A tyrosine on an exposed strand, with a proline-bearing loop nearby, marks the centre of this site on an S24/S26 family peptidase from Sphingomonadaceae. Facing it is a 69-residue minibinder. Every structure and outcome here is computed, not measured, and comes from scoring predicted interfaces.

Target: MCSTPQQPGLRSFIIYDDLPAGCIAFQVPDDSSAPHLHAGEFVVIDPADRDPAEGELFAITWKSNIQQDWQIVQMDLREGRYGRNGMMRNDTMWFVGAPAPQAMMSLAGRPVGPALRRCSGPYDDDYLRDIAHGRIIGLFQSPYPQLTEVVR

Starting binder: HVDVKVLSFKQLSKNNYLMEVLIDGKIKAEAHVFYKPETDNIFVATEEVDLTDELAQAIIDKFFEEIEQ

Predicted structure:
């Protein structure tokens, strides 16, 4: 069934040699997601899949980015207190940032290595859904040396 | 009973705020606050301290003092 990663905390990606229907290729613009993704690699984005998901990578554009640059982020849930005035509960909300260079998991399943290098939050689902271009579902490596034209 | 002093306050986006707070005169923490006035949804997270109901409410009280100025 599943295999153990060769290096703990390193992401594995499905490799696509042909773009799935409705998906786009996006060239990674810098090394901000290294060692998981390196500048110049192509990722496959599914524009129909914009719902936030724990530990997953997304292409987004911040509303403040006047140049409309696309950025790759990881979305993580973090615990906090929701509500006020005696009607509080433990709950989670989204934080986003660059994926950690290497994450090691505790026995409880929490990361014990470096956290997200730069993170912003909390956000609700609606906000993240609005700024997301889609989830990264894998890498694109065409068997022919052709580059797919990307948005931007 | 917990004492919270706001050391800095910044709105990062429409509903997202970052506060630096001093707790009981000795512990500094960053509090990430989400507040959506349309639904009165408020959420507080910190990484430096465990949030009790009392601490979370004290931070929220100071948050509202800041935005009502």
């Amino acid at each position: 069934m599943c295999s153990t990663p060769q290096q703990p905390g390193l992401r594995s990606f499905i490799i696509y040699d042909d773009l799935p229907a409705g998906c786009i290729a996006f060239q990674v613009p810098d090394d901000s997601s290294a060692p998981h993704l390196h500048a110049g690699e192509f990722v496959v984005i599914d524009p129909a899949d914009r719902d936030p998901a724990e530990g997953e990578l997304f292409a987004i554009t911040w509303k403040s980015n006047i140049q409309q640059d696309w950025q790759i982020v990881q979305m993580d849930l973090r615990e906090g207190r929701y509500g006020r005035n005696g009607m509080m509960r433990n709950d989670t909300m989204w934080f986003v940032g660059a994926p950690a260079p290497q994450a090691m998991m505790s026995l409880a399943g929490r990361p014990v290595g470096p956290a997200l290098r730069r993170c912003s939050g909390p956000y609700d689902d609606d906000y993240l859904r609005d700024i997301a271009h889609g989830r990264i579902i894998g890498l694109f490596q065409s068997p022919y040396p052709q580059l797919t034209e990307v948005v931007r | 009973h917990v004492d919270v002093k706001v050391l800095s306050f910044k709105q990062l986006s429409k509903n997202n705020y970052l506060m630096e707070v001093l707790i009981d005169g000795k512990i500094k923490a960053e509090a990430h606050v989400f507040y959506k006035p349309e639904t009165d949804n408020i959420f507080v997270a910190t990484e430096e301290v465990d949030l009790t109901d009392e601490l979370a409410q004290a931070i929220i009280d100071k948050f509202f003092e800041e935005i009502e100025q």

The tyrosine is the target's Tyr82, and the proline is Pro122. The binder's fourth strand pairs with the target backbone at Arg81 and Gly83, while its third strand lies over Pro122 and its helix covers Met88. All changes are in the binder, and every residue numbered above 69 belongs to the target. The starting binder is the first working design.

Q: What happens with K36Y and F64H together?

A: The variant scores far below the working design. Lys36, on the third strand, forms a salt bridge with target Asp124, and Phe64, on the helix, rests against Arg84. The variant cannot be placed reliably, so its contacts are unknown and neither change can be singled out.

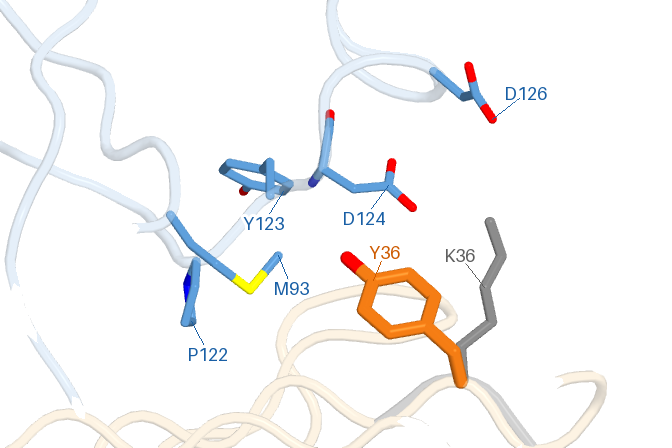
K36Y, overlaid on the earlier pose near target Met93 and Asp124, with the old side chain gray, the new one orange and target residues blue. The close-ups each come from a single predicted structure, whose polar contacts are dashed; only those that persist from model to model count as bonds in the text.

Q: How do I42L and F43E fare on the fourth strand?

A: A much weaker binder is expected, with no dependable pose. Ile42 pairs with the backbone of target Gly83, while Phe43 nestles among Tyr82, Met93 and Pro122. Burying a charge in that largely nonpolar patch is probably costly, though Leu42 may contribute.

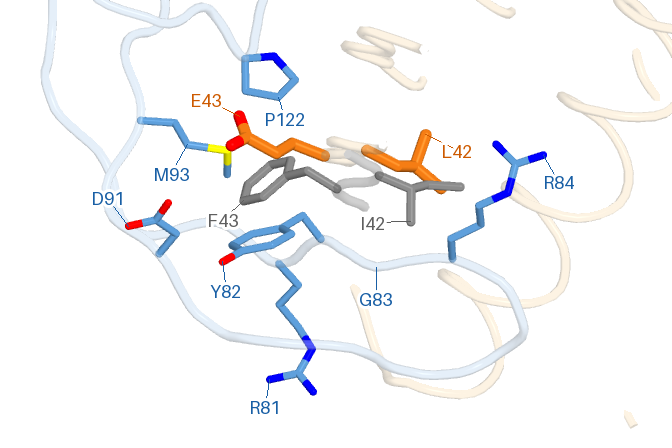
F43E and I42L beside target Tyr82, Gly83, Met93 and Pro122.

Q: What does V33G do on the third strand?

A: It scores far below the working design. Valine and glycine both only graze target Pro122, yet the binder shifts, losing the Lys36 salt bridge and the hydrogen bond from Asn41 to Tyr82. Valine favors strands and glycine is flexible, so Val33 may steady the sheet that presents those residues.

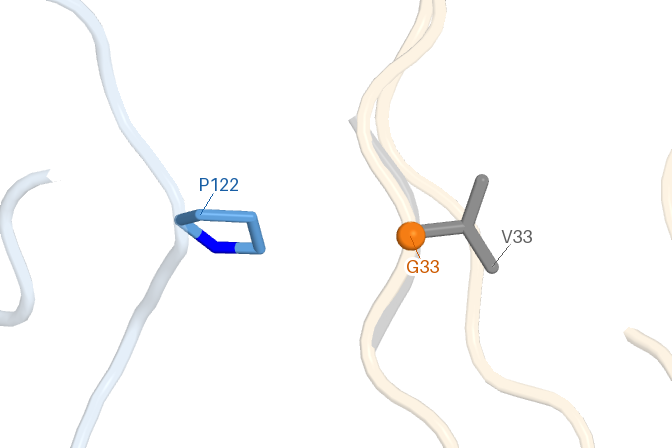
V33G next to target Pro122.

Q: What about F43L with F64M?

A: This pair lands far below the working design and has no trustworthy pose. Both positions stay hydrophobic but lose their rings, one against target Tyr82 and Pro122, the other against Arg84. Shape may matter as much as greasiness.

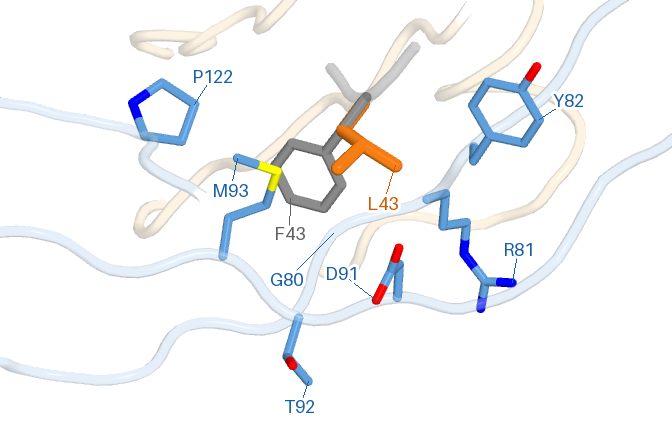
F43L among target Tyr82, Thr92, Met93 and Pro122.

Q: And F43L alongside K36R?

A: The prediction is a much weaker binder, whose placement is uncertain. Arginine keeps the positive charge that Lys36 offers target Asp124, so suspicion falls on the missing Phe43 ring, although F43L is not tested alone.

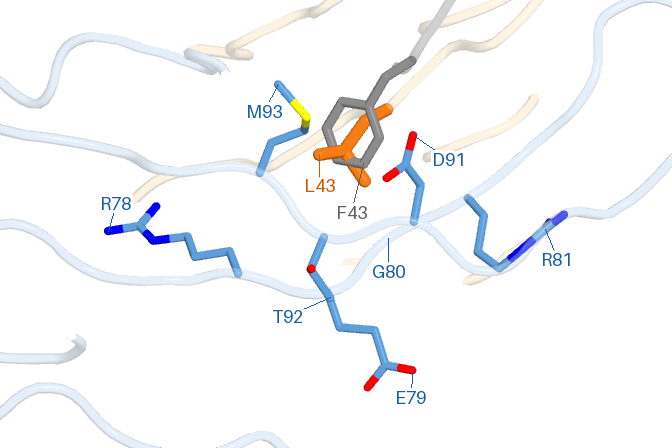
F43L near target Gly80, Arg81, Thr92 and Met93.

Q: How does F43Y do by itself?

A: It scores far below the working design. The ring still lies against target Tyr82, Met93 and Pro122, and Tyr43 adds a hydrogen bond to the Arg78 backbone. Elsewhere, Ile42 loses its packing against Gly83, and Gln57 its bond to the Asn85 backbone. Making room for the hydroxyl may disturb the surrounding fit.

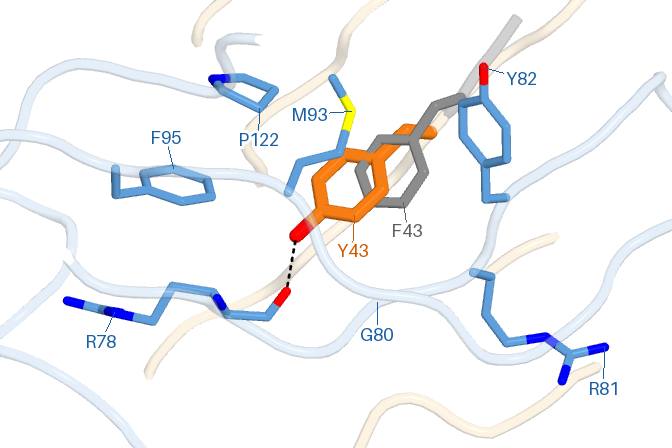
F43Y with target Arg78, Tyr82, Phe95 and Pro122.

Q: What comes of combining N16L and F43Y?

A: Binding is expected to be far weaker, and no reliable pose emerges. Asn16, on the second strand, hydrogen-bonds to target Tyr123 and the Gly121 backbone. A leucine side chain cannot do that, but F43Y alone already causes a large drop.

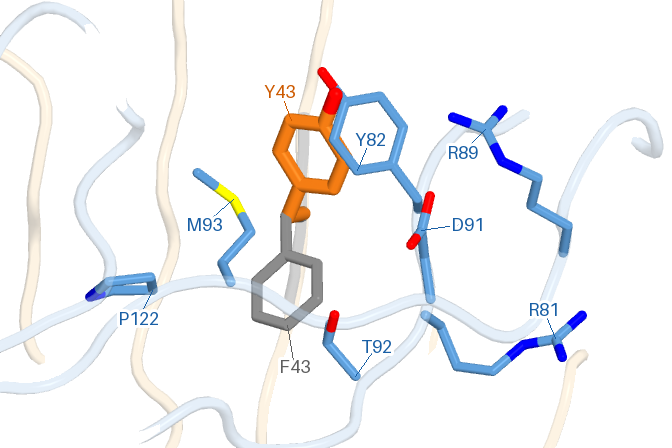
F43Y, overlaid on the earlier pose, near target Tyr82, Met93 and Pro122.

Q: Where do N16H and H32T lead?

A: They put the variant far below the working design. Both original residues meet the target's proline loop, Asn16 at Gly121 and Tyr123, and His32 at Pro122 and neighbouring Phe95. The pair may spoil that fit, but the new pose is too uncertain to tell.

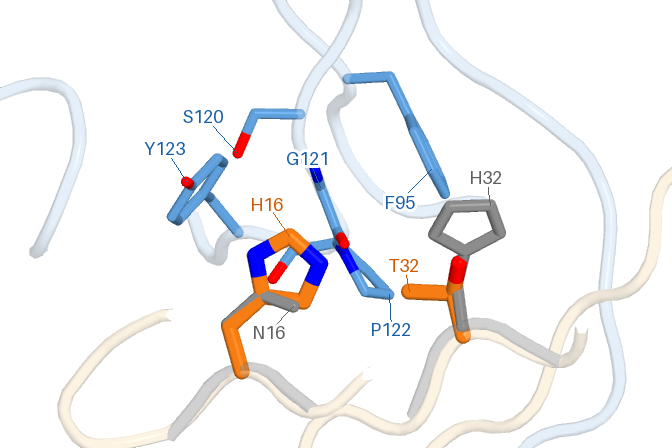
N16H and H32T, overlaid on the earlier pose, beside target Phe95, Gly121, Pro122 and Tyr123.

Q: What does N41E do on the fourth strand?

A: It scores above the working design and is carried forward. Like the asparagine, Glu41 leans on target Tyr82 and hydrogen-bonds to it, so the contacts do not explain the gain.

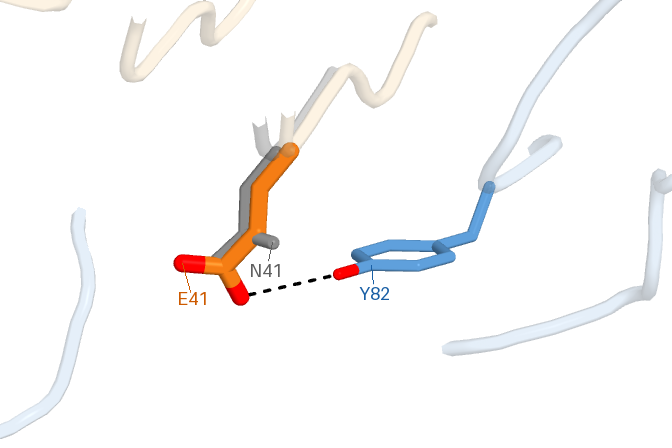
N41E beside target Tyr82.

Q: How do L51Y and Q57F fare?

A: This is expected to be a weaker binder. In a loop, Tyr51 keeps leucine's contact with target Arg81 and adds Gly80. On the helix, Phe57 still meets Met88 but gives up glutamine's hydrogen bonds to Asn85. Asp40 also loses its salt bridge to Arg84, and these losses may outweigh the new contacts nearby.

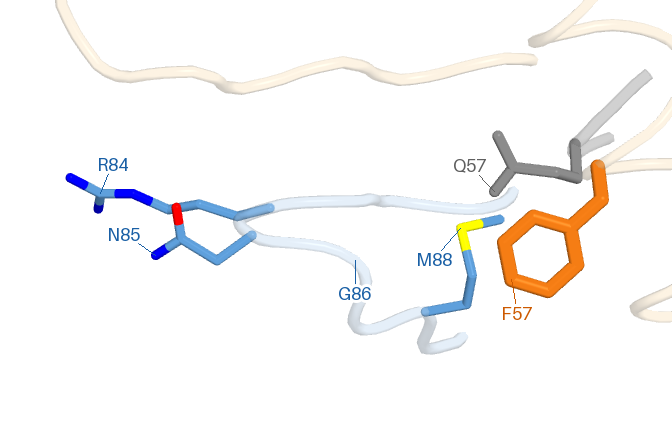
Q57F near target Arg84, Asn85 and Met88.

Q: What about E41W?

A: The variant falls far below the working design, without a dependable pose. Glu41 fits against target Tyr82, and tryptophan's rigid double ring may be too bulky for that spot.

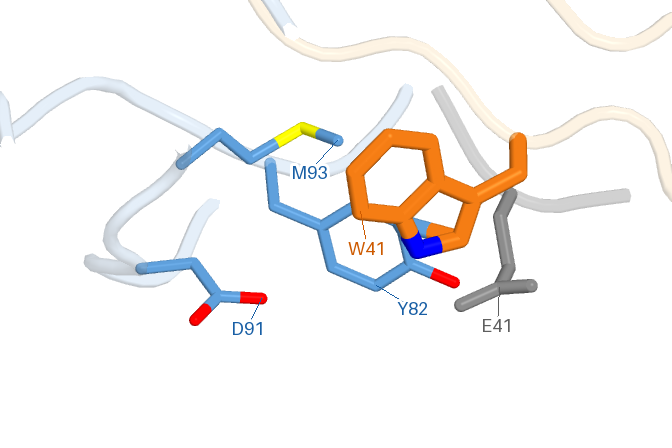
E41W with target Tyr82, Asp91 and Met93.

Q: What follows from E41P and F43I?

A: Much weaker binding is predicted, and the placement is unreliable. Both original side chains touch target Tyr82. Proline could distort the pairing strand, and isoleucine lacks the flat face of Phe43, so either might be responsible.

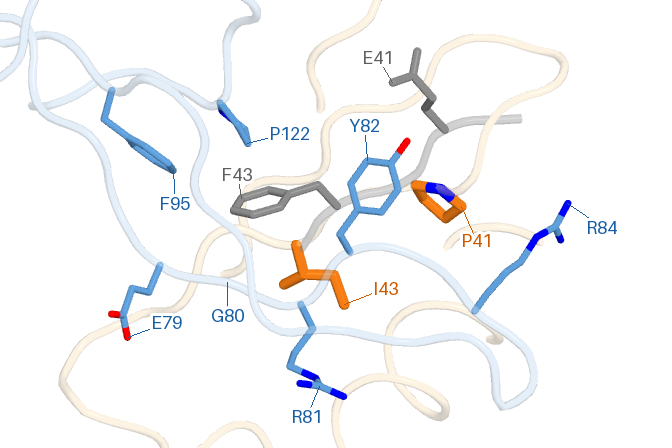
F43I and E41P, overlaid on the earlier pose, near target Tyr82, Arg84 and Pro122.

Q: How does I42V compare?

A: It scores below the working design. Valine keeps the backbone bond to target Gly83 and the packing against Gly83 and Arg84. On the helix, however, Asp53 loses touch with Met88 and Gln57 loses a hydrogen bond to Asn85. Isoleucine's extra carbon may help position the helix.

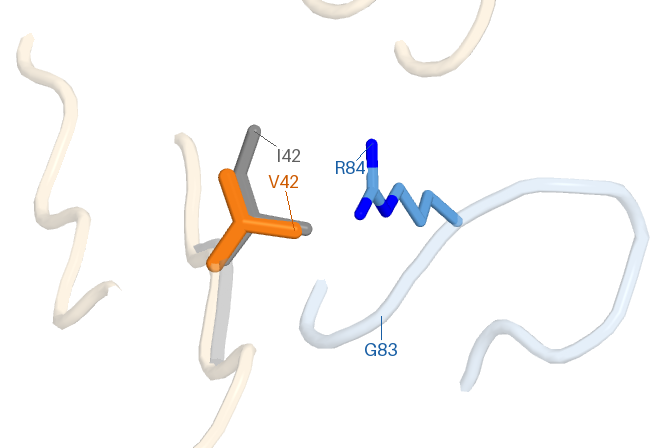
I42V against target Gly83 and Arg84.

Q: What does F43D do?

A: It is expected to be a far weaker binder, and has no credible pose. A short, charged side chain replaces the ring lodged among target Tyr82, Met93 and Pro122. Taken with the other variants here, this suggests a pocket closely matched to phenylalanine.

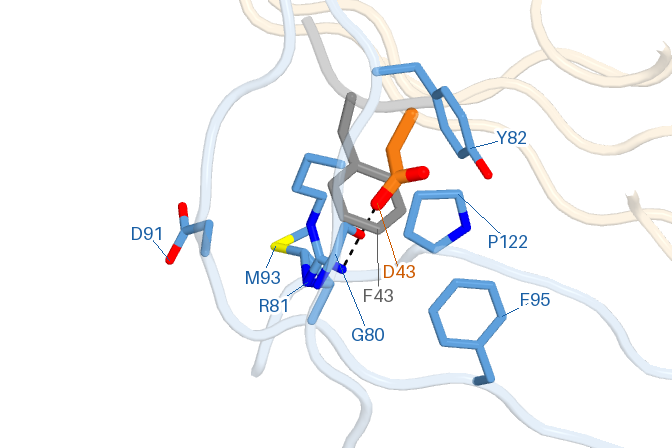
F43D among target Tyr82, Met93, Phe95 and Pro122.

Q: What happens with L12I and F34W?

A: The pair scores above the working design, and both changes are kept. On the first strand, Leu12 has no lasting target contact, while Ile12 just brushes Ser120 and Tyr123. On the third, Trp34 covers Met93, Pro122 and Asp124 as phenylalanine does, though the Lys36 salt bridge disappears. The broader ring may pack more fully, but neither change is isolated.

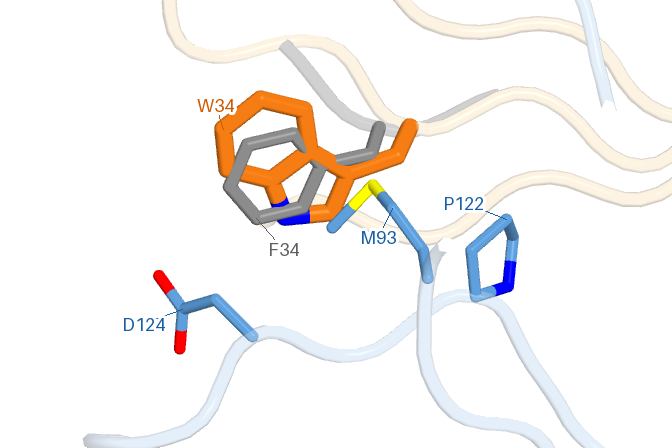
F34W over target Met93, Pro122 and Asp124.

Q: And N16T with V44L?

A: This is expected to be a stronger binder, and it becomes the working design. Thr16 trades asparagine's hydrogen bonds to target Gly121 and Tyr123 for one to the Pro122 backbone, and lies against all three. Leu44 keeps valine's backbone pairing with Arg81. Nearby, Thr39 gains a backbone hydrogen bond to Arg84 as Asp40 loses its salt bridge there. Either change could account for the gain.

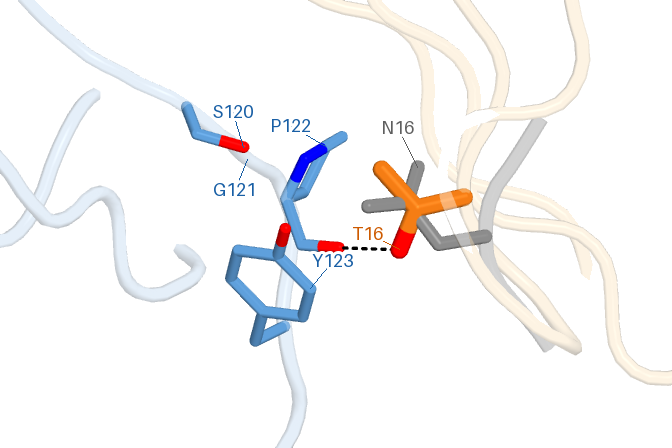
N16T beside target Ser120, Gly121, Pro122 and Tyr123.

Q: How do E41A and E47Q fare?

A: They score about level with the working design and are not adopted. Ala41 still touches target Tyr82 and Arg84, without the hydrogen bond. In the loop, Gln47 meets Ala115 in place of glutamate's salt bridge to Arg78. Neither polar interaction appears essential.

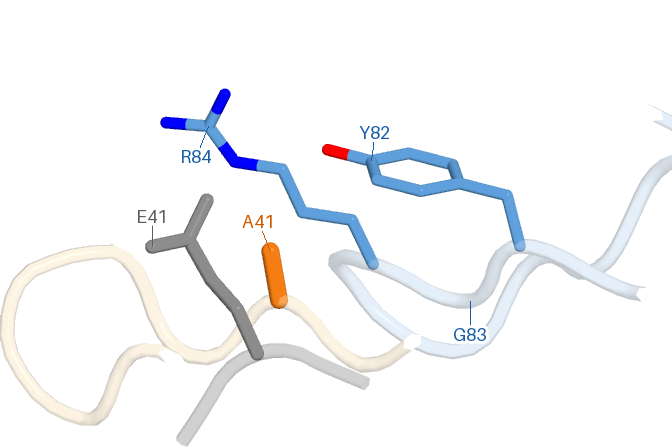
E41A near target Tyr82, Gly83 and Arg84.

Q: What about D40E with E41M?

A: Predicted binding is essentially unchanged, so the working design stays. Glu40 reaches a salt bridge with target Arg84, which the shorter Asp40 only skims. Met41 lies against Tyr82 and Gly83 but lacks the hydrogen bond. The effects may cancel, or both may be small.

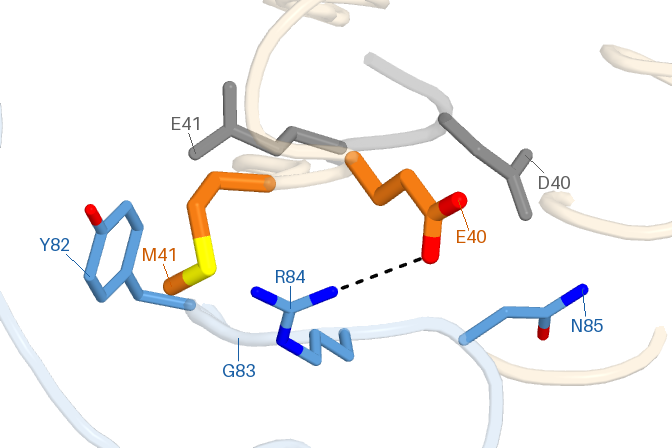
E41M and D40E along target Tyr82, Gly83, Arg84 and Asn85.

Q: What does H32Y do on the third strand?

A: It scores about the same, and His32 stays. Tyrosine keeps histidine's contacts with target Phe95 and Pro122 and adds Gly121. Either ring seems to serve.

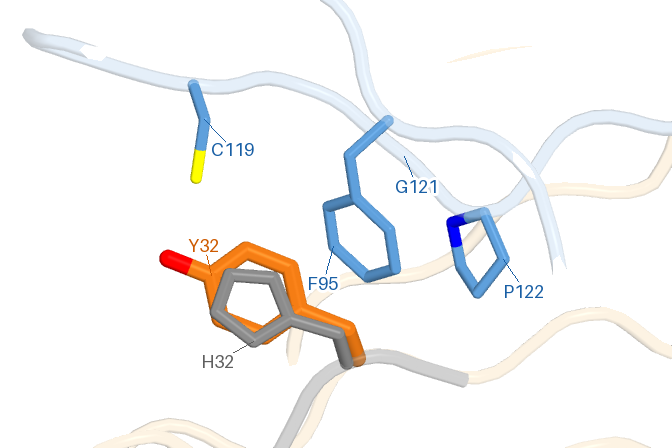
H32Y beside target Phe95, Gly121 and Pro122.

The best design overall carries L12I, N16T, F34W, N41E and V44L. It scores far above the start, and its interface is predicted with confidence.

Final binder: HVDVKVLSFKQISKNTYLMEVLIDGKIKAEAHVWYKPETDEIFLATEEVDLTDELAQAIIDKFFEEIEQ

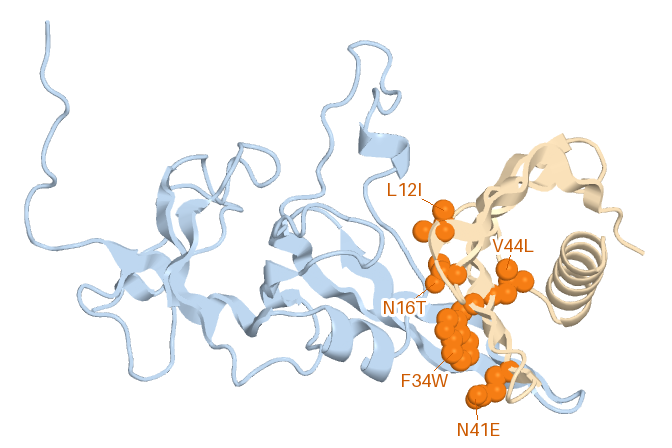
The whole final complex, with the target pale blue, the binder pale orange and side chains that differ from the start as orange spheres.

The predictions favor a binder strand that pairs with target Gly83 and Arg81 through positions 42 and 44, with phenylalanine between them reaching into the patch formed by Tyr82, Met93 and Pro122. Isoleucine is preferred to valine at 42. Around the target's proline loop, they favor a ring at 32, tryptophan at 34 and threonine at 16, although Trp34 is supported only together with Ile12, and Thr16 only with Leu44. Glutamate does better than asparagine at 41, where alanine and methionine also appear tolerated in combination with other changes.

Above all, the predictions argue against replacing Phe43, since every variant that does so scores far lower, even with tyrosine. They also disfavor glycine at 33, tryptophan at 41, and the aromatic pair at 51 and 57. Individual salt bridges at the rim seem negotiable, while a well-supported sheet and closely fitting rings appear to carry the interface.